Client: The site on this target, an Activator of Hsp90 ATPase homologue 1/2-like C-terminal domain-containing protein, mixes greasy side chains with acids and histidines. How can a two-helix minibinder cover the first without stranding the others?

The target is: MALRATIEGVDPLFSHAPQPSGEPEQGGELPPSRVLHMLLPAPREIVYGAFVGDLHLWWPSSYTGFGEGTHAFIEDSVVGEEGPAGQLQVWGTVTEERPGELIEIAWTLAGSPDSPTRVRVEFSDADDGTLVLFTHDGWARGAEGAQQYAKYSEWRVILGRFAAFFGQPAEAVTET

The starting binder is: SSAYIEWLERMIEFLEEKMEEIREIIRELPPGEDEAYRRLLEKLYRKKARFRERLVRELEELRR

Structure prediction before any mutation:
Amino acid sequence: MALRATIEGVDPLFSHAPQPSGEPEQGGELPPSRVLHMLLPAPREIVYGAFVGDLHLWWPSSYTGFGEGTHAFIEDSVVGEEGPAGQLQVWGTVTEERPGELIEIAWTLAGSPDSPTRVRVEFSDADDGTLVLFTHDGWARGAEGAQQYAKYSEWRVILGRFAAFFGQPAEAVTET
Amino acid sequence: SSAYIEWLERMIEFLEEKMEEIREIIRELPPGEDEAYRRLLEKLYRKKARFRERLVRELEELRR
């Protein structure tokens, strides 16, 4: 016999959290930034170009909305994926770009499109190539922010594919 | 630098293979059908060609 909470009929019009009965609290603690980095044995311009211009070569299809046959892209300040039947899903929009140095994205898949989060990728010279610093933050306050943070616990796997694209082991990706 | 040059050479070859595969698929598509797929394949071909061209120039500079 399995005992579990009964979810009586869906109440879709009121499935949002109840209105808080207390006064607004001071902002709850935000989750930390998700920060990852890797050292890649190639010049910044090549590493940047692969990251921004060639997502379709390294982005794992299991981390997409359409799955096999989809192609991730950054084009015309839009970050997203395009499927073979012309399907389109937007992941975010580019808010700042300095080729070879920086791309910053308002990421809309972490939660509501009205509560974008920030993905920032920085590229700097290092002794043996390029240091890539990846940051995801900008979480909403409260429960929404906690859910946004929890949703993106697997950046190491995705970025491990980028490291592998340059011949590095997935362990080259360090999460701080 | 030897590992990077080897990576450049392998990636150029990989891109050439994928570009040819795309060309074969496009060549076999019936005219006027699957236009969204044709456009996607053409876009992917151009992205690969641009990246390949960039890598070729990089390799040439390293060998100068």
């Amino acid at each position: 016999m399995a005992l579990r909470a009964t979810i009586e009929g869906v109440d879709p019009l009121f499935s949002h959290a109840p209105q808080p009965s207390g006064e607004p609290e001071q902002g709850g603690e935000l989750p930390p930034s998700r920060v990852l980095h890797m050292l890649l044995p190639a010049p910044r311009e090549i590493v940047y170009g692969a990251f921004v211009g060639d997502l379709h070569l390294w982005w794992p299809s299991s981390y997409t909305g359409f799955g096999e046959g989809t192609h991730a892209f950054i084009e015309d300040s839009v970050v997203g994926e395009e499927g073979p039947a012309g399907q389109l899903q937007v992941w975010g929009t580019v808010t700042e770009e300095r080729p070879g140095e920086l791309i910053e994205i308002a990421w809309t898949l972490a939660g509501s499109p009205d509560s974008p989060t920030r993905v920032r990728v920085e590229f700097s010279d290092a002794d043996d190539g390029t240091l890539v610093l990846f940051t995801h933050d900008g979480w909403a306050r409260g429960a929404e922010g906690a859910q946004q943070y929890a949703k993106y616990s697997e950046w190491r796997v995705i970025l491990g594919r980028f490291a592998a694209f340059f011949g590095q082991p997935a362990e080259a990706v360090t999460e701080t | 630098s030897s590992a990077y040059i080897e990576w450049l050479e392998r990636m150029i070859e990989f891109l050439e293979e994928k570009m040819e595969e795309i060309r074969e698929i496009i060549r076999e598509l019936p005219p006027g059908e699957d236009e969204a797929y044709r456009r996607l394949l053409e876009k992917l071909y151009r992205k690969k060609a641009r990246f390949r061209e960039r890598l070729v120039r990089e390799l040439e500079e390293l060998r100068r």

Consultant: In general, by matching nonpolar surface with nonpolar surface and giving polar groups a partner or access to water. All structures and outcomes here are computed, not measured, so real binding may differ. Each candidate carries binder mutations and is compared with the parent, the best design so far.

Client: Take A36L+L44A, in helix 2. A36 grazes target P84, A85 and G86, while L44 rests against target H56 and H71.

Consultant: Predicted affinity is far lower, and no reliable pose emerges. Leucine might crowd the target near P84, or alanine might leave a gap by the histidines; this pair cannot tell us which.

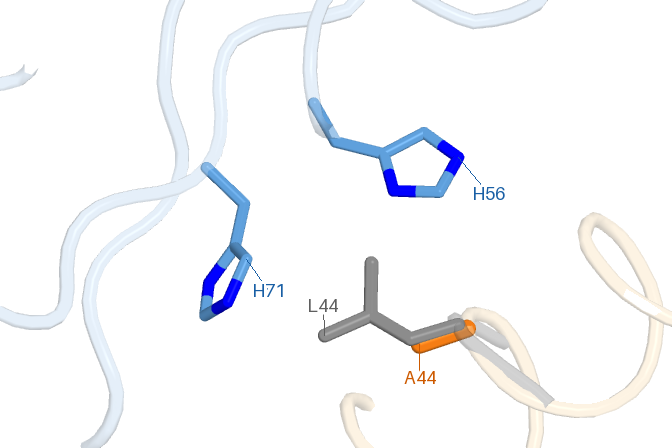
L44A beside target H56 and H71, overlaid on the parent's pose, with the old side chain gray, the new one orange and target residues blue. The close-ups each come from a single predicted structure, whose polar contacts are dashed; only those that persist from model to model count as bonds in the text.

Client: What about Y45->R? That helix 2 tyrosine has no consistent target contact.

Consultant: It underperforms badly in silico, with no dependable placement on the target. The contacts don't explain this, though the tyrosine may support the binder's own fold.

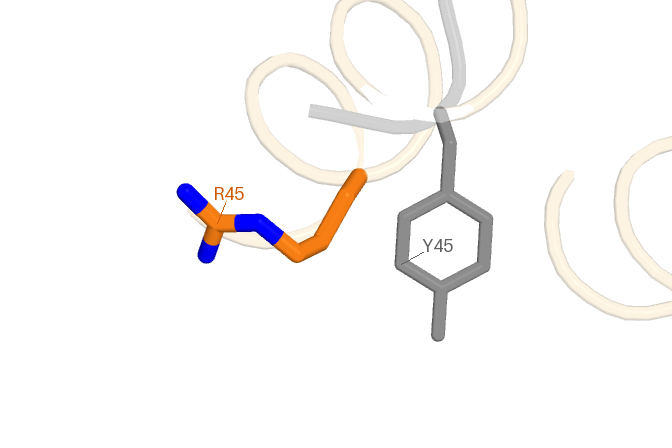
Y45->R overlaid on the parent's pose, with no target residue near enough to draw.

Client: And F14->L+E58->D? F14 in helix 1 brushes target L57, and E58 in helix 2 skims target P43 and I46.

Consultant: The pair is predicted to destabilize the complex greatly. L14 packs on L57 and D58 keeps the faint contacts, but the binder shifts. Its A3, Y4 and K43 gain target P41, I46 and D76 respectively, while its Y37 loses P84 and its L40 loses H71 and E82. The gains apparently don't repay those losses.

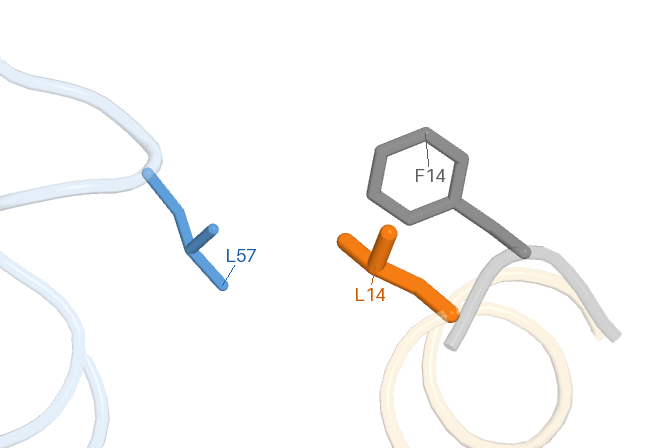
F14->L beside target L57.

Client: How does R54->H+L55->R fare? Both original residues, in helix 2, lie against target I46.

Consultant: Its predicted affinity is much lower, and the pose becomes uncertain. Putting a charge where leucine meets isoleucine is a plausible cost, but the histidine could also contribute.

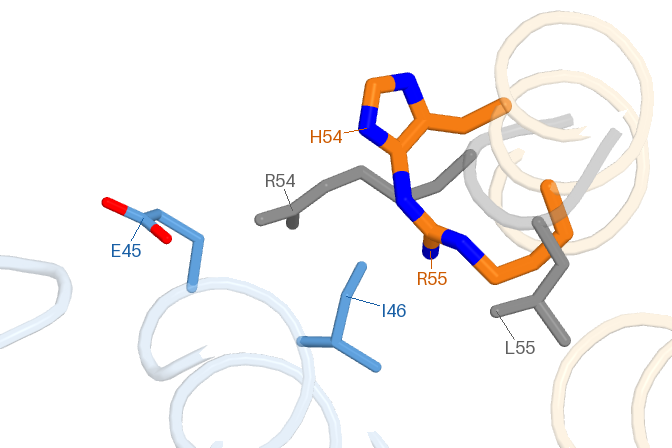
R54->H+L55->R near target E45 and I46.

Client: Consider Y37->F, where the helix 2 tyrosine sits against target P84.

Consultant: It underperforms by a wide margin in silico, leaving no trustworthy pose. Only the hydroxyl is removed, so that group seems to matter, although no hydrogen bond to the target accounts for it.

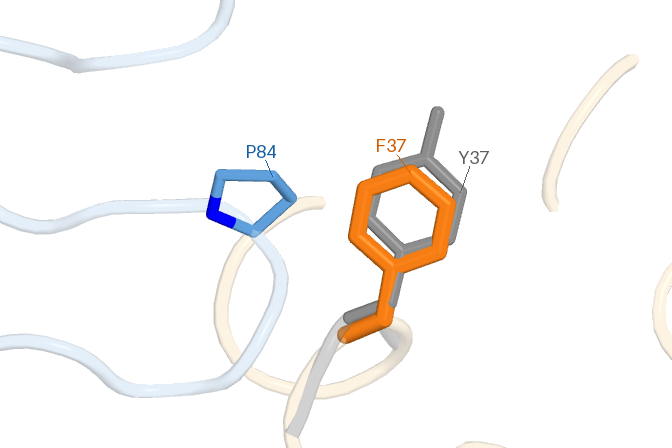
Y37->F near target P84, overlaid on the parent's pose.

Client: What of Y4->R+F51->E? Y4 in helix 1 covers target A42 and P43; F51 in helix 2 meets target D54, L57 and F165.

Consultant: Together they are predicted to destabilize the complex severely, with no settled arrangement. Both trade a ring for a charge on largely nonpolar surface, and the glutamate might also repel D54. Neither can be blamed alone.

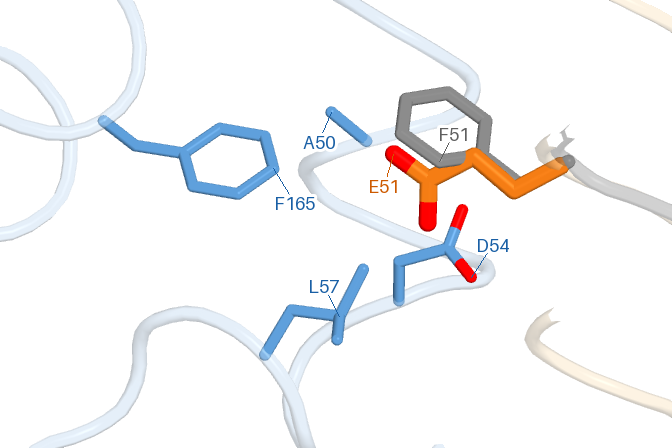
F51->E among target A50, D54, L57 and F165, overlaid on the parent's pose.

Client: Suppose we take L15->F. That helix 1 leucine contacts target L57.

Consultant: Predicted affinity is far lower, and the binder has no clear placement. Phenylalanine is still nonpolar, so its larger, flatter shape is the likely difficulty.

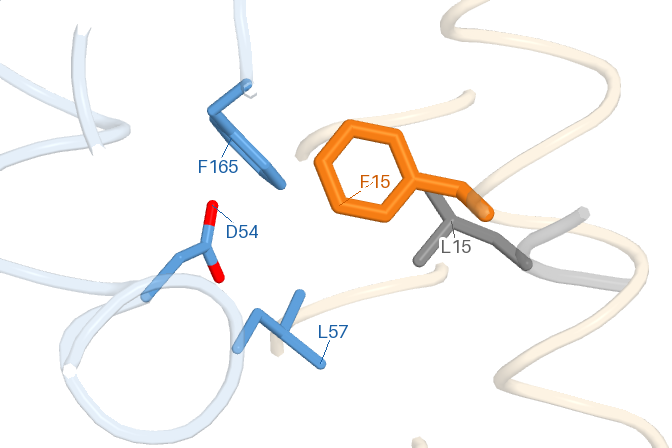
L15->F near target D54, L57 and F165.

Client: And L40->A+F51->M? L40 in helix 2 leans on target H71 and E82, and F51 spans target D54, L57 and F165.

Consultant: This candidate underperforms heavily in silico and yields no credible pose. Alanine removes bulk and methionine replaces a rigid ring with a flexible chain, so either or both could loosen the packing.

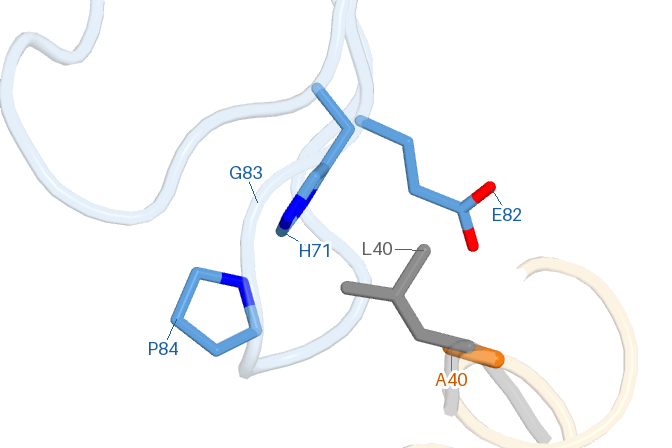
L40->A near target H71, E82, G83 and P84, overlaid on the parent's pose.

Client: How about E13->G+L44->A? E13 in helix 1 makes no lasting target contact, and L44 lies on target H56 and H71.

Consultant: This is predicted to stabilize the complex, and it becomes the parent. G13 stays off the target, and A44 only grazes the histidines. Less bulk there may let helix 2 settle better, but neither mutation is tested alone, and glycine usually weakens a helix. Since L44->A also appears with A36->L, that earlier loss may stem from the leucine at 36, unless G13 compensates here.

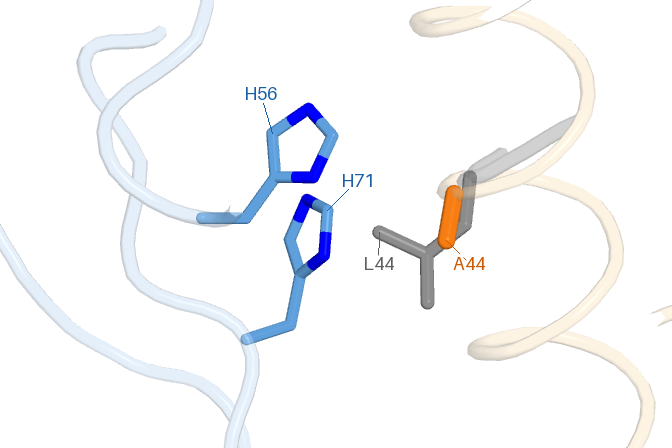
L44->A beside target H56 and H71.

Client: On that parent, what does L40->F+R54->H do? L40 touches target H71 and E82, and R54 touches target I46.

Consultant: Predicted affinity is much lower, with no convincing pose. A ring may fit poorly at 40, but R54->H is common to this and another heavily penalized pair, so it is suspect too.

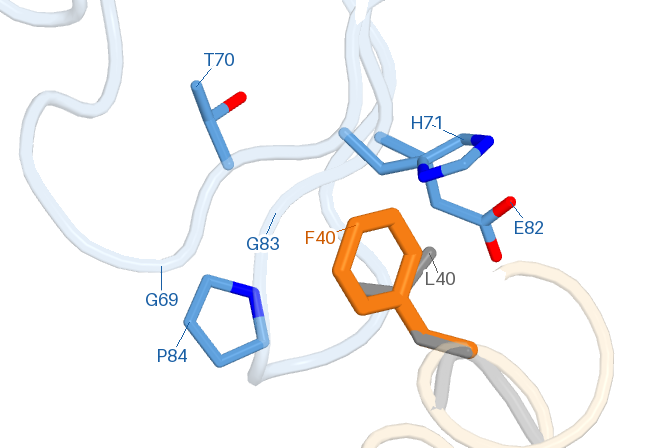
L40->F near target H71, E82 and P84, overlaid on the parent's pose.

Client: Take K43->R+L55->V. K43 in helix 2 forms salt bridges with target E75 and E82, while L55 packs against target I46.

Consultant: These are predicted to destabilize the complex sharply, leaving the pose unresolved. Arginine keeps the charge but changes its geometry; valine is shorter than leucine and less suited to a helix. Either could be responsible.

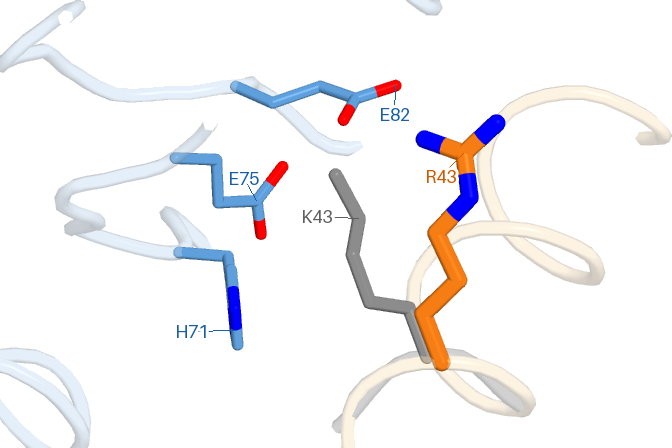
K43->R near target H71, E75 and E82, overlaid on the parent's pose.

Client: What about F14->W? The phenylalanine makes only glancing contact with target L57.

Consultant: It outperforms the parent in silico and is carried forward. W14 packs against L57, and binder L15 regains its own contact there. The broader ring probably covers this nonpolar patch more fully, and this time the gain belongs to a single mutation.

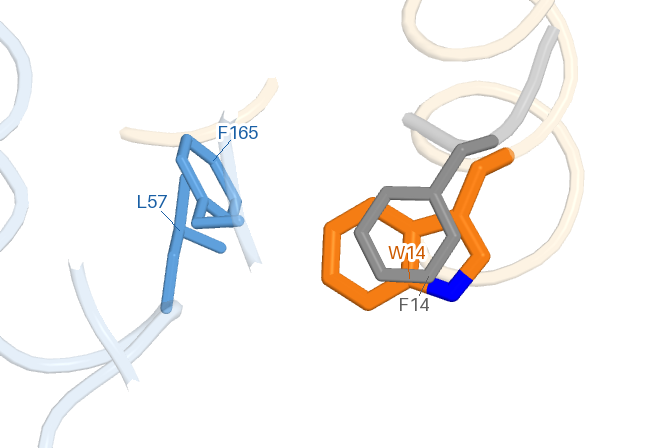
F14->W beside target L57 and F165.

Client: And I26->L, at a helix 1 position with no regular target contact?

Consultant: Predicted affinity is essentially unchanged, so the parent stays. Leucine also makes no steady contact, and presumably serves the fold about as well.

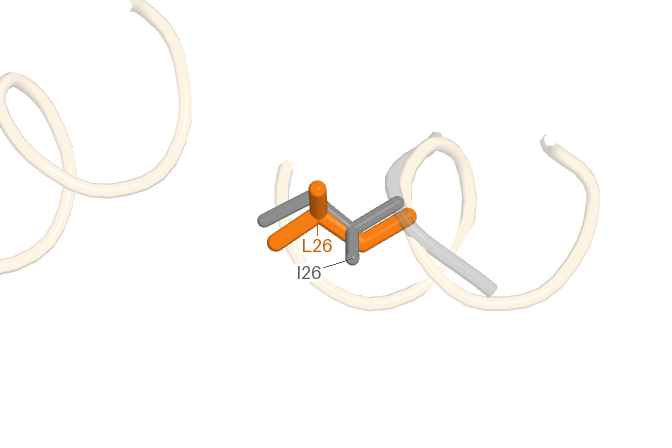
I26->L, with no target residue close enough to show.

Client: Consider W7->F. This helix 1 tryptophan nestles against target I46, F165 and F166, and hydrogen-bonds to the backbone of F165.

Consultant: It is predicted to destabilize the complex greatly, and no firm pose remains. Phenylalanine has a smaller ring and lacks the indole NH, so it probably sacrifices both packing and the hydrogen bond.

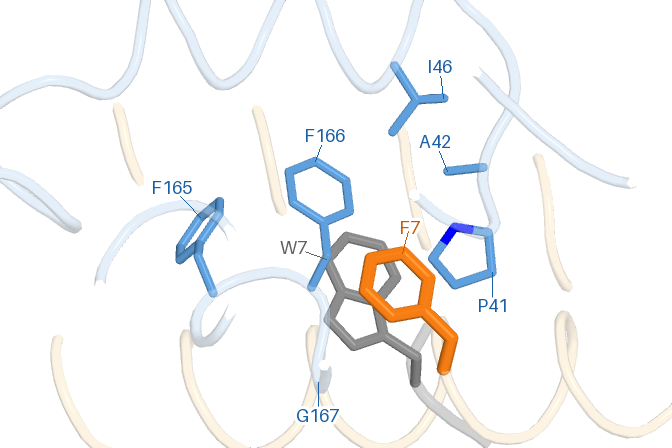
W7->F near target I46, F165 and F166.

Client: How does K18->L+R54->T compare? K18 in helix 1 has no persistent target contact, and R54 rests on target I46.

Consultant: It performs about level with the parent in silico and is not kept. L18 brushes target L57, T54 only skims I46, and packing on target F165 passes from binder W7 to W14. Small gains and losses may cancel, but arginine at 54 is evidently dispensable in this combination.

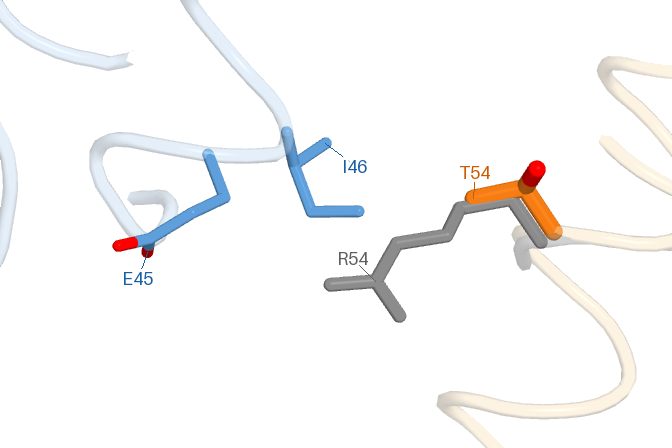
R54->T near target E45 and I46.

Client: What of R54->F, again replacing the arginine against target I46?

Consultant: Predicted affinity is far lower, and the placement is unreliable. With both histidine candidates also faring poorly, rings may be unsuitable here, whereas flexible arginine or small threonine can be accommodated. Only phenylalanine is tested alone, though.

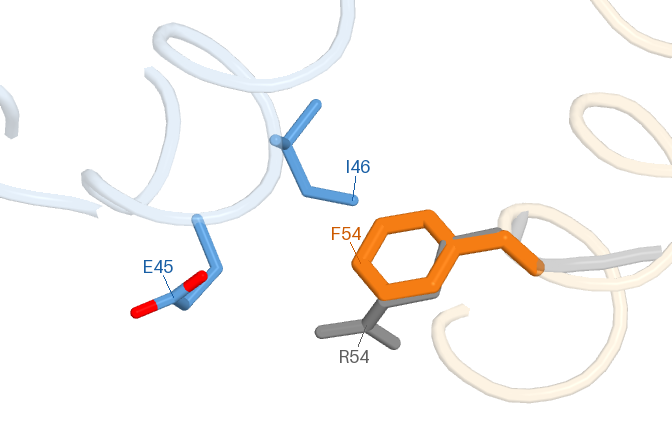
R54->F near target E45 and I46, overlaid on the parent's pose.

Client: And S2->R? The serine, at the start of helix 1, has no stable target contact.

Consultant: It makes no appreciable difference in silico, and the parent stands. Arginine finds no steady partner either, probably remaining in solvent.

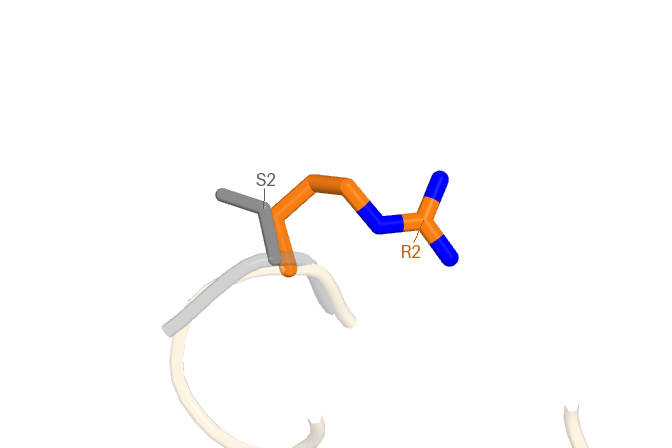
S2->R, with no target residue within drawing range.

Client: Suppose we take M11->L, where the helix 1 methionine lies against target F165.

Consultant: That is predicted to destabilize the complex strongly, with no well-defined pose. Methionine's unbranched, flexible chain may mold to the ring in a way leucine cannot.

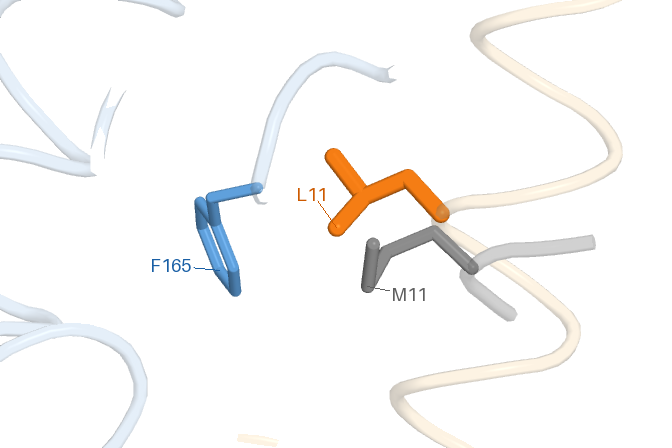
M11->L beside target F165.

Client: Which design comes out best overall?

Consultant: The one carrying E13->G+F14->W+L44->A, which outperforms the start in silico and has a confidently modelled interface.

Its sequence is: SSAYIEWLERMIGWLEEKMEEIREIIRELPPGEDEAYRRLLEKAYRKKARFRERLVRELEELRR

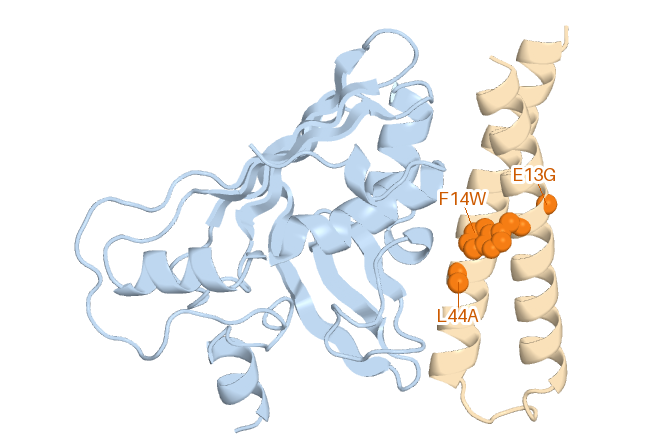
The final complex, with the target pale blue, the binder pale orange and side chains that differ from the start as orange spheres.

Client: So what does this target want from a binder?

Consultant: The predictions favor closely fitted nonpolar side chains over target I46, L57, F165 and F166. On the binder, that means tryptophan at 7 for packing and a backbone hydrogen bond, methionine at 11, tryptophan at 14 and leucine at 15, each supported by a single mutation. Y4, F51 and L55 extend that cover, though they are changed only in pairs.

Along the more polar stretch, the favored design has binder K43 pairing with target E75 and E82, K47 pairing with E75 and hydrogen-bonding to H71, and K48 hydrogen-bonding to H56. Binder Y37 rests on target P84 and L40 on H71 and E82, while alanine suffices at 44, at least alongside G13.

The predictions argue against rings at binder positions 15 and 54, stripping the hydroxyl from Y37, replacing Y45 with arginine and, less certainly, adding bulk at 36 or charges on the nonpolar face. Positions 2 and 26 tolerate the changes tried, but at this interface even a chemically similar side chain can carry a large predicted cost.